# Reading a nanobody interface on an archease domain

The binder covers a patch of strand, helix and loop on an archease domain-containing protein from Haloechinothrix. This surface mixes a tryptophan and several aliphatic side chains with acidic and basic ones.

Target sequence: MGSAGTESGYRWLRHTADLRIEAWAPSREKCVAEAVRGLVDSVVEATGDPVSTVEFEVGGETDEDLLVGVLDEVINRMDMSGQVPVTSTVRAGSRGLDVTCGMAELAKTEPVVGVPKPTALHGLQLRKGPNYWSCAVVVEV

Starting nanobody (VHH): QVQLVESGGGLVQVGGSLRLSCVVSGSDDEYYAMGWYRQAPGKRREMVADIFVLGFINYAGSVKGRFTISRDNAKKTSYLQMNNVKPEDTGVYYCRLKNGESYWGQGTQVTVSS

This is the structural model for those sequences.
């Protein structure tokens, strides 16, 4: 992203026929949270207030393992439960990352369509740069 | 800087049709979401129709079957075709473009008269 002064964010990019999500933030945890926002925003506009809170943890050997684990769990919850995260907070935990999501019910919002399967994620990167963290994921469509 | 300009608003009779347009300038993005929102006096701005980044379309229940959203990516233009309009469709209609950030137009007034 070419915008100056944006400390956290994401953008959607073309990757052949697929969707690339790039995100950036001052910390690893906020960068993962921005990737979650980019993924969720690609399939739903959840504008309601959260009605519940969900917490989960993700472990793994690499930062990319952590990134894919968080994105997979978000996808699973949207697909299986009919809830969507309208807020996400990511914190470092003893086993990797601890994630807290404020969830809205789809019964009071429009149905979620086109949620990617977990196996649709590839090209994952989560890297510390000189001044900020960045990450990327390609979503097969 | 991204700019969105809505056009096509105005007075329309109950049961009539109107087509809104939104032209985007100042963005080089190849992927983005576009939508139409509306606000009636004394009410919150509400979603009318969204085209998500991958092309899925969602409508508010109150307009489903009557309104159609579309876009022409080459012209960076979104359209809202409003058919069989009702008095409750009266309000200011806003175009929104989203890629990371949301950008809004200034709105165009639609007034449905009986």
């Amino acid at each position: 992203m070419g915008s100056a002064g944006t400390e956290s964010g994401y953008r959607w990019l073309r990757h052949t026929a697929d969707l690339r999500i790039e995100a950036w933030a001052p910390s690893r945890e906020k960068c993962v949270a921005e990737a979650v926002r980019g993924l969720v925003d690609s399939v739903v506009e959840a504008t309601g207030d959260p009605v519940s809170t969900v917490e989960f943890e993700v472990g793994g050997e690499t930062d990319e393992d952590l990134l894919v684990g968080v994105l997979d769990e978000v996808i699973n919850r949207m697909d299986m439960s009919g809830q969507v995260p309208v807020t996400s907070t990511v914190r470092a935990g003893s086993r990797g990352l601890d994630v807290t999501c404020g969830m809205a019910e789809l019964a009071k919002t429009e149905p979620v369509v086109g949620v990617p399967k977990p196996t649709a994620l590839h090209g994952l990167q989560l890297r510390k740069g000189p001044n900020y963290w960045s990450c990327a994921v390609v979503v097969e469509v | 800087q991204v700019q969105l300009v809505e056009s096509g608003g105005g007075l329309v009779q109950v049961g009539g049709s109107l087509r809104l347009s939104c032209v985007v300038s100042g963005s080089d993005d190849e992927y983005y979401a576009m939508g139409w929102y509306r606000q009636a006096p004394g009410k919150r701005r509400e979603m009318v129709a969204d085209i998500f980044v991958l092309g899925f379309i969602n409508y508010a229940g109150s307009v489903k079957g009557r309104f159609t959203i579309s876009r022409d990516n080459a012209k960076k233009t979104s359209y809202l075709q409003m058919n069989n309009v009702k008095p409750e469709d009266t309000g200011v209609y806003y175009c929104r473009l989203k890629n990371g950030e949301s950008y809004w137009g200034q709105g165009t007034q639609v007034t449905v008269s009986s």

The structures and the direction of each binding change come from computation, and no measurement confirms them. Residues are numbered sequentially along each chain, not by an antibody scheme. Every edit is in the binder, and each mutant is compared with the incumbent, the best design so far.

## 1. Phe52Tyr + Val53Ile + Phe56Trp

What follows from enlarging three CDR2 side chains?

Prediction: The mutant is far inferior by the score. In the incumbent, Phe52 lies against target Val43, Val44 and Glu45, Val53 against target Trp12, Leu19 and Ser42, and Phe56 against target Val113 and Gly114. The mutant has no reliable placement. Crowding is possible, but no single edit can be blamed.

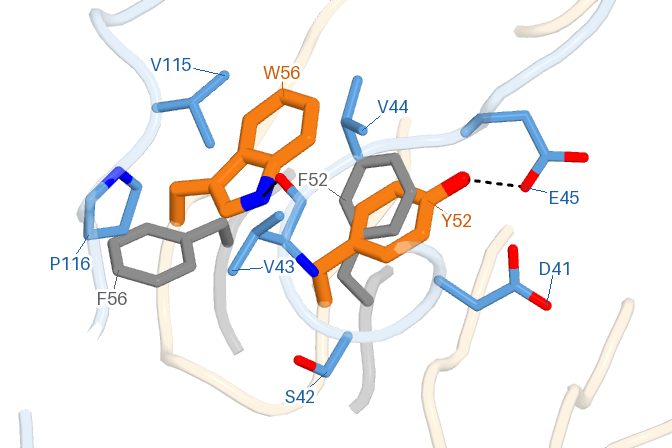
Phe52Tyr and Phe56Trp near target Val43, Glu45 and Pro116, with old side chains gray, new ones orange and target residues blue. Only one of the repeated predictions is pictured each time, with dashes for its possible hydrogen bonds; the text follows the consensus of the predictions, so the two can differ.

## 2. Asn99Phe

How does an aromatic ring fare here in CDR3?

Prediction: It is far inferior by the score. Asn99 touches target Arg11 and Trp12 and hydrogen-bonds to the Trp12 backbone. Phenylalanine's bulky side chain cannot hydrogen-bond, which may explain why no dependable pose emerges.

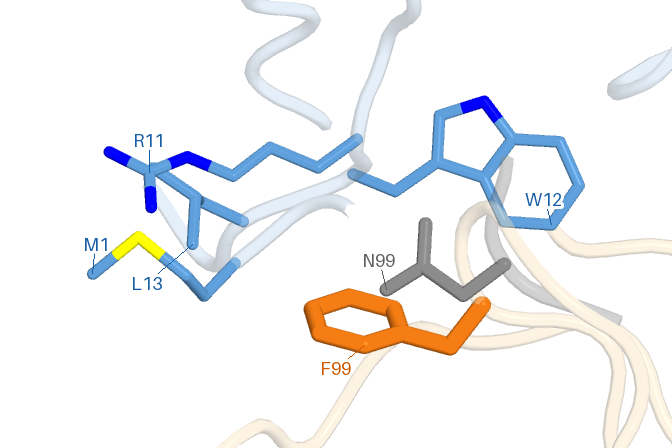
Asn99Phe beside target Arg11, Trp12 and Leu13.

## 3. Tyr32Thr

What happens when this CDR1 ring gives way to threonine?

Prediction: The mutant is superior by the score and becomes the incumbent. Both side chains merely graze target Trp12, so any benefit is probably indirect. Binder Ile57 gains packing and a backbone hydrogen bond with target Val112, while binder Glu30 loses target Arg14.

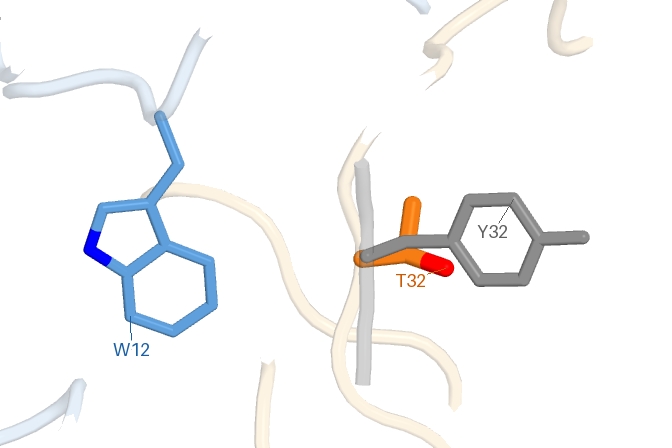
Tyr32Thr near target Trp12.

## 4. Lys98Val + Glu101Gln + Tyr103Asn

How does CDR3 respond to losing two charges and a ring?

Prediction: By the score, this mutant is far inferior. Lys98 lies against target Trp12 and forms a salt bridge with target Asp41, Glu101 hydrogen-bonds to target Thr6, and Tyr103 has no lasting contact. The mutant cannot be placed with confidence. The lysine's lost charge is a plausible but unisolated cause.

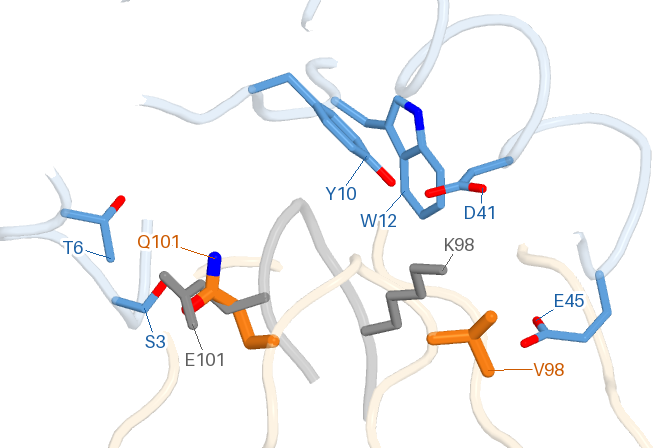
Lys98Val and Glu101Gln, laid onto the earlier pose, near target Thr6, Trp12 and Asp41.

## 5. Val53Gly

What does removing this CDR2 side chain do?

Prediction: The result is far inferior by the score. Valine nestles among target Trp12, Leu19 and Ser42, whereas the glycine mutant finds no trustworthy pose. Glycine probably leaves this largely nonpolar spot unfilled and loosens the loop.

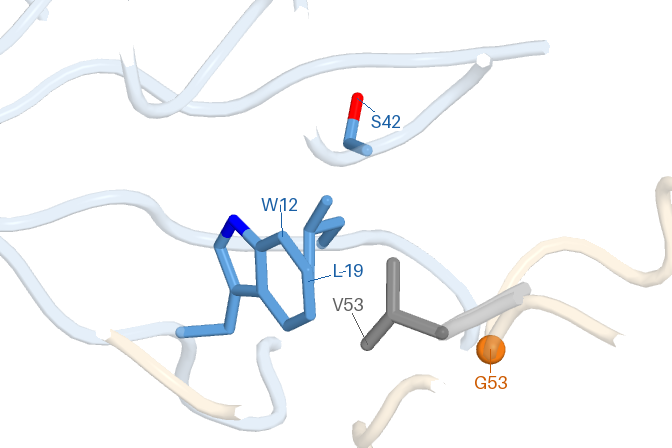
Val53Gly with target Trp12, Leu19 and Ser42.

## 6. Val53Leu

And what does an extra carbon do there?

Prediction: Leucine is far inferior by the score. Valine's fit against target Trp12, Leu19 and Ser42 gives way to an uncertain pose. Both residues are hydrophobic, so shape seems to matter, at least with the surrounding loops as they stand.

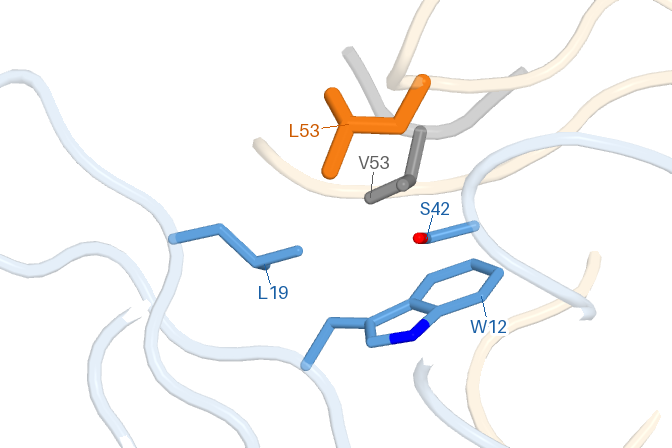
Val53Leu with target Trp12, Leu19 and Ser42.

## 7. Asp50Asn

What comes of neutralizing this CDR2 acid?

Prediction: The mutant takes over as incumbent, being superior by the score. Asp50 sits near the likewise negative target Glu45, while asparagine makes no steady contact. Relief of repulsion may help, though packing also changes: binder Glu30 regains target Arg14, and binder Ile57 releases target Val112.

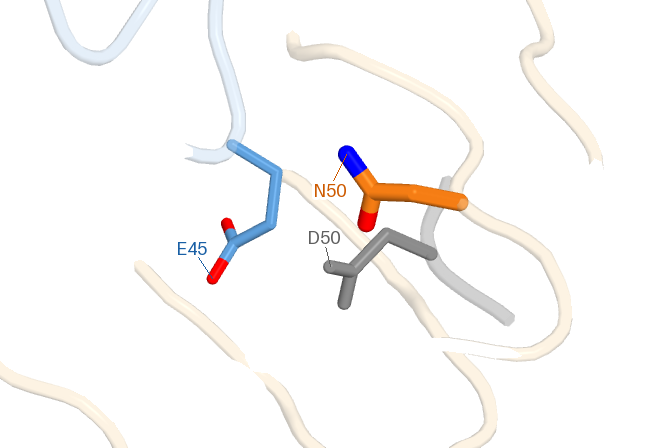
Asp50Asn near target Glu45.

## 8. Arg96His

How does histidine compare with arginine in CDR3?

Prediction: Histidine is far inferior by the score. Arg96 forms a salt bridge with target Glu45, and His96 holds no consistent contact. Shorter and mostly uncharged, it probably cannot serve as that acid's partner.

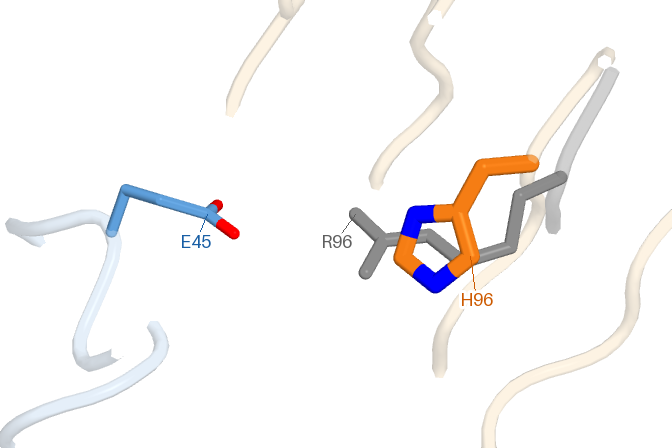
Arg96His near target Glu45.

## 9. Tyr31Phe

What is the effect of removing this CDR1 hydroxyl?

Prediction: The two designs are about level by the score, so the incumbent stays. Either ring rests on target Trp12, Leu13, Arg14 and Leu19. Only tyrosine hydrogen-bonds to the backbone of target Ala17, suggesting that this bond adds little.

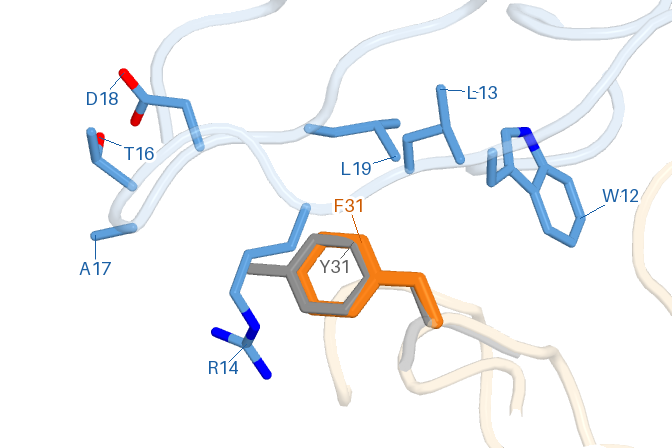
Tyr31Phe among target Trp12, Arg14, Ala17 and Leu19.

## 10. Phe52Trp

How does a larger ring fare at this CDR2 position?

Prediction: Tryptophan is inferior by the score. Phe52 covers target Val43, Val44, Glu45 and Val113. Trp52 keeps Glu45, touches target Ser42 and hydrogen-bonds to the target Asp41 backbone, but leaves all three valines. The new bond apparently does not repay the lost hydrophobic packing.

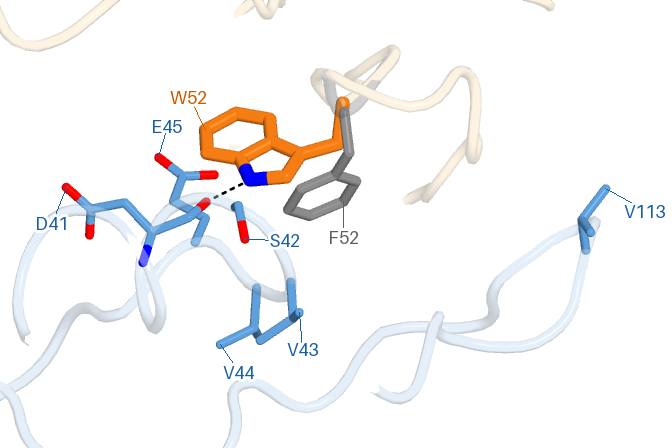
Phe52Trp with target Asp41, Val43, Glu45 and Val113.

## 11. Tyr31Phe + Phe52Tyr + Phe56Gly

What results from changing three rings across CDR1 and CDR2?

Prediction: This mutant is superior by the score, and all three edits pass into the incumbent. The pose shifts. Phe31 keeps target Leu13, Arg14 and Leu19, trading Trp12 and the Ala17 bond for contact with Asp18. Tyr52 retains the target Val43–Glu45 stretch and adds a hydrogen bond to the Glu45 backbone. Gly56 only brushes the target, where Phe56 lay on Val113 and Gly114.

Binder Leu54 also gains a backbone hydrogen bond with target Ser42, and binder Lys98 a salt bridge with target Glu45. Shedding bulk may let CDR2 settle differently, but the credit belongs to the combination.

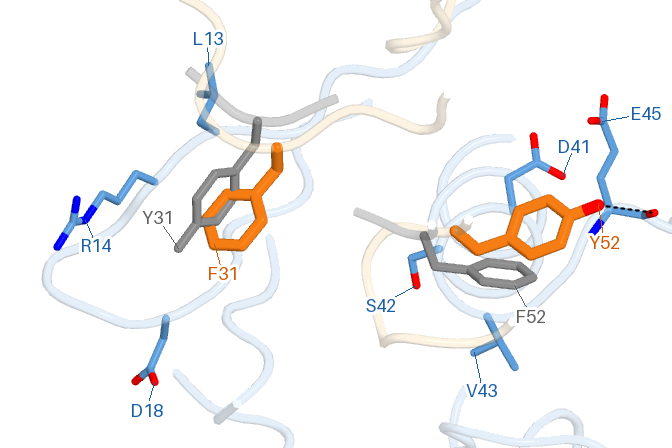
Tyr31Phe and Phe52Tyr with target Arg14, Asp18, Val43 and Glu45.

## 12. Ala33Ser + Asn50Asp + Val53Leu

What happens with a CDR1 hydroxyl, plus an acid and a longer side chain in CDR2?

Prediction: The mutant roughly ties by the score and is not adopted. Ser33 touches target Trp12 as alanine does, and Asp50 restores the like charge near target Glu45. Leu53 keeps valine's packing partners but lacks its backbone hydrogen bond with target Ser42. The contacts do not explain the tie; the earlier penalties for aspartate and leucine seem to depend on context.

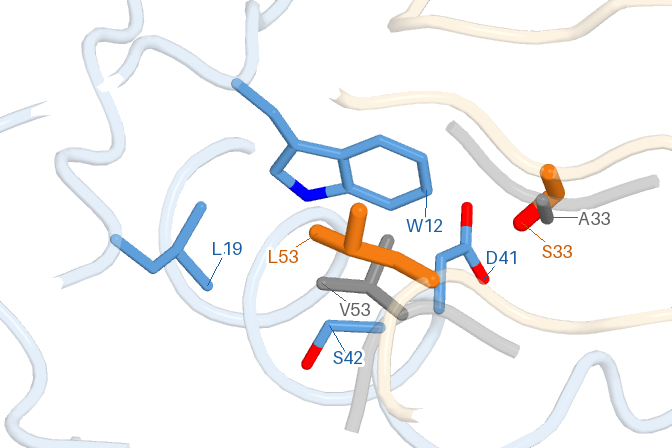
Val53Leu and Ala33Ser with target Trp12, Leu19 and Ser42.

## 13. Ala33Ser

How does the CDR1 serine fare alone?

Prediction: It is inferior by the score. Contact with target Trp12 persists, but binder Leu54 loses its bond to target Ser42, and binder Lys98 its bridge to target Glu45. The hydroxyl may disturb the fit in a way that the previous mutant's other edits offset.

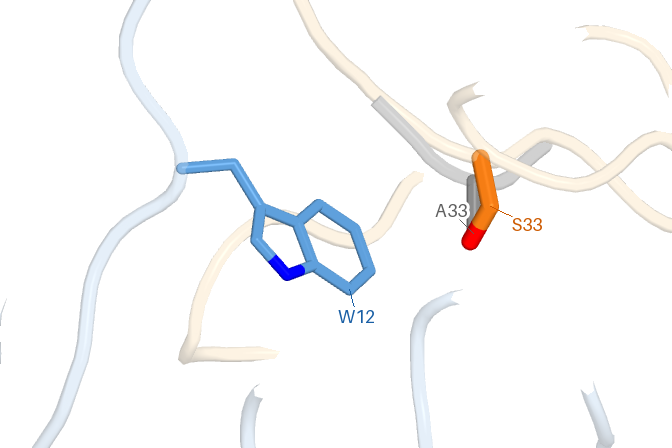
Ala33Ser against target Trp12.

## 14. Val53Glu

What does a negative charge do here in CDR2?

Prediction: By the score, glutamate is far inferior. The pose shifts, and Glu53 forms a salt bridge with target Arg14 in place of valine's contacts with target Trp12, Leu19 and Ser42. Binder Glu30 loses its own bridge to Arg14, so the mutant seems to surrender packing merely to swap ion pairs.

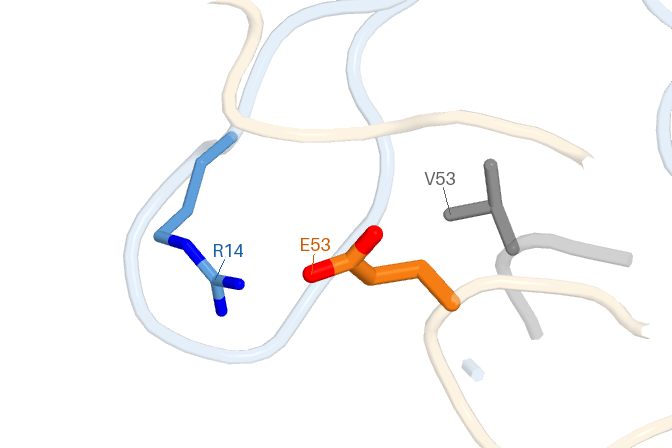
Val53Glu and target Arg14, with the old binder laid onto the new pose.

## 15. Glu30Ile + Phe31Thr + Val53Phe

How does redistributing hydrophobic bulk across CDR1 and CDR2 turn out?

Prediction: The combination is far inferior by the score. Ile30 forfeits glutamate's salt bridge with target Arg14. Thr31 hydrogen-bonds to that arginine but gives up the ring's contacts with target Leu13, Asp18 and Leu19. Phe53 keeps valine's packing and reaches Arg14, yet loses the backbone bond to target Ser42. Any of these losses could contribute.

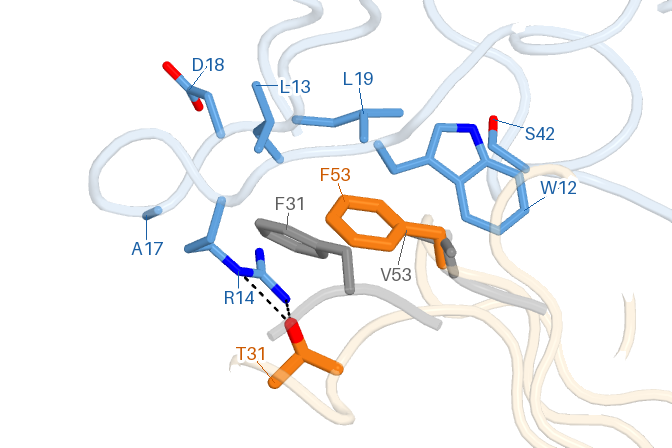
Val53Phe and Phe31Thr among target Trp12, Arg14, Leu19 and Ser42.

## 16. Asp28Glu

What follows from lengthening this CDR1 acid?

Prediction: The mutant is inferior by the score. Neither side chain stays in touch with the target, so the contacts offer no explanation.

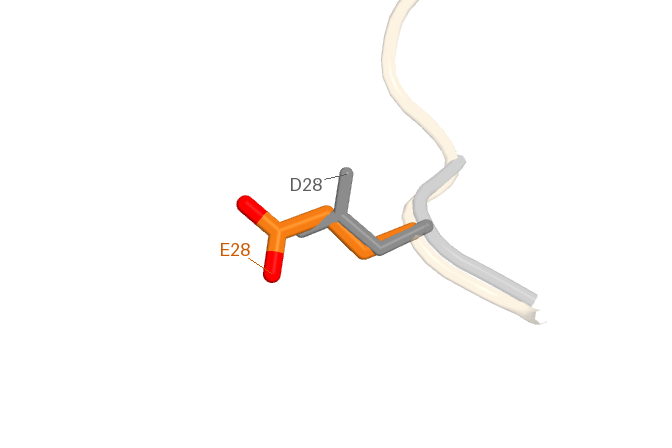
Asp28Glu, with no target residue close enough to be drawn.

## 17. Asn50Glu + Asn58Tyr + Asn99Asp

What comes of replacing three asparagines in CDR2 and CDR3?

Prediction: The mutant is far inferior by the score. Asn50 and Asn58 only skim the target near Glu45, while Asn99 bonds to the target Trp12 backbone. No credible pose remains. Added charge near Glu45 or loss of the Asn99 amide might be responsible, but the edits are not separated.

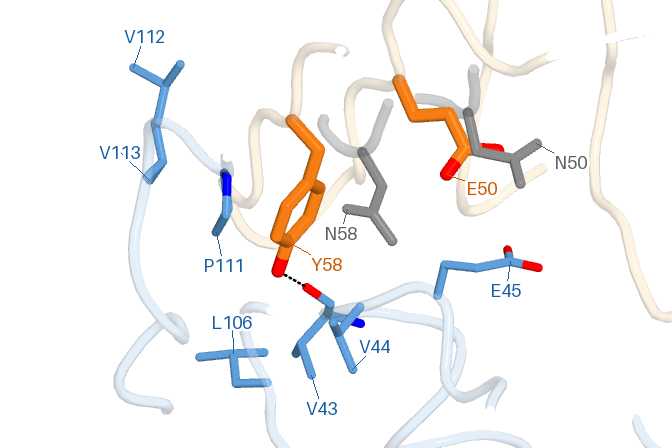
Asn58Tyr and Asn50Glu near target Val44, Glu45 and Leu106.

## 18. Asn58Phe

How does a ring fare at this edge of CDR2?

Prediction: Phenylalanine is inferior by the score. Asn58 grazes target Glu45 and Leu106, and Phe58 just as lightly meets target Thr109 and Glu110. The ring probably finds too little nonpolar surface to bury.

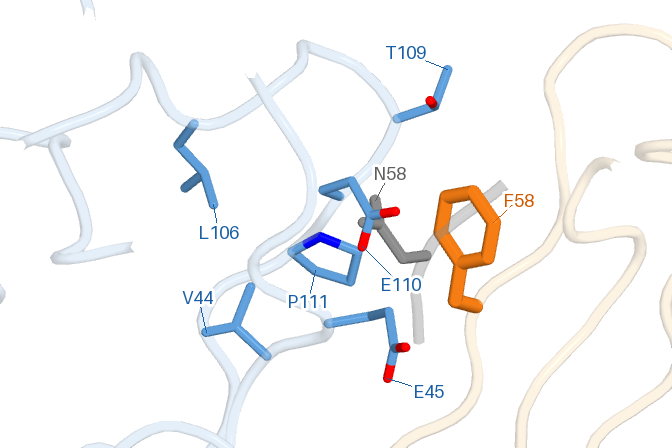
Asn58Phe near target Glu45, Leu106, Thr109 and Glu110.

## What the predictions favor

The best design is mutant 11, carrying Tyr31Phe + Tyr32Thr + Asp50Asn + Phe52Tyr + Phe56Gly. It is far superior to the start by the score, and its interface is modelled with confidence.

Final sequence: QVQLVESGGGLVQVGGSLRLSCVVSGSDDEFTAMGWYRQAPGKRREMVANIYVLGGINYAGSVKGRFTISRDNAKKTSYLQMNNVKPEDTGVYYCRLKNGESYWGQGTQVTVSS

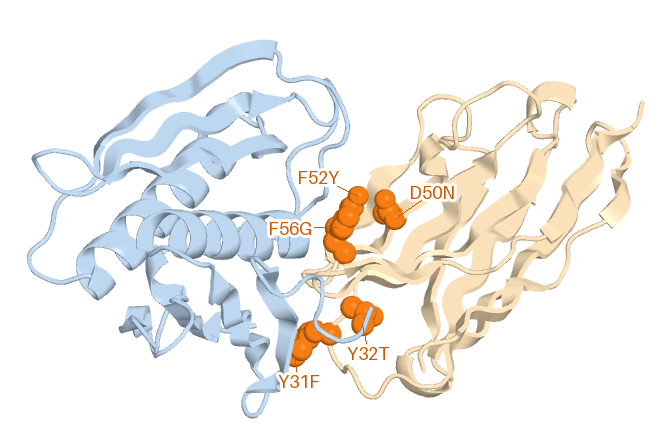
The final complex, with the target pale blue, the binder pale orange and the side chains that differ from the start as orange spheres.

Around target Trp12 and Leu19, the predictions favor fitted nonpolar groups: an aromatic ring at binder position 31, alanine at 33 and valine at 53. Target Val43–Glu45 suits tyrosine or phenylalanine at binder position 52, and the backbones of binder Val53 and Leu54 bond to target Ser42. Peripheral rings at binder positions 32 and 56 appear dispensable.

The favored polar contacts pair binder Arg96 and Lys98 with the acidic patch of target Asp41 and Glu45, binder Glu30 with target Arg14, and binder Asn99 with the target Trp12 backbone. Neutral asparagine is preferred at binder position 50, although aspartate is tolerated in one combination.

For predicted binding, avoid shortening Arg96 to histidine, placing glycine or glutamate at 53, tryptophan at 52, or phenylalanine at 58 or 99. Even conservative edits such as Asp28Glu, Ala33Ser and Val53Leu carry a computed cost when made alone.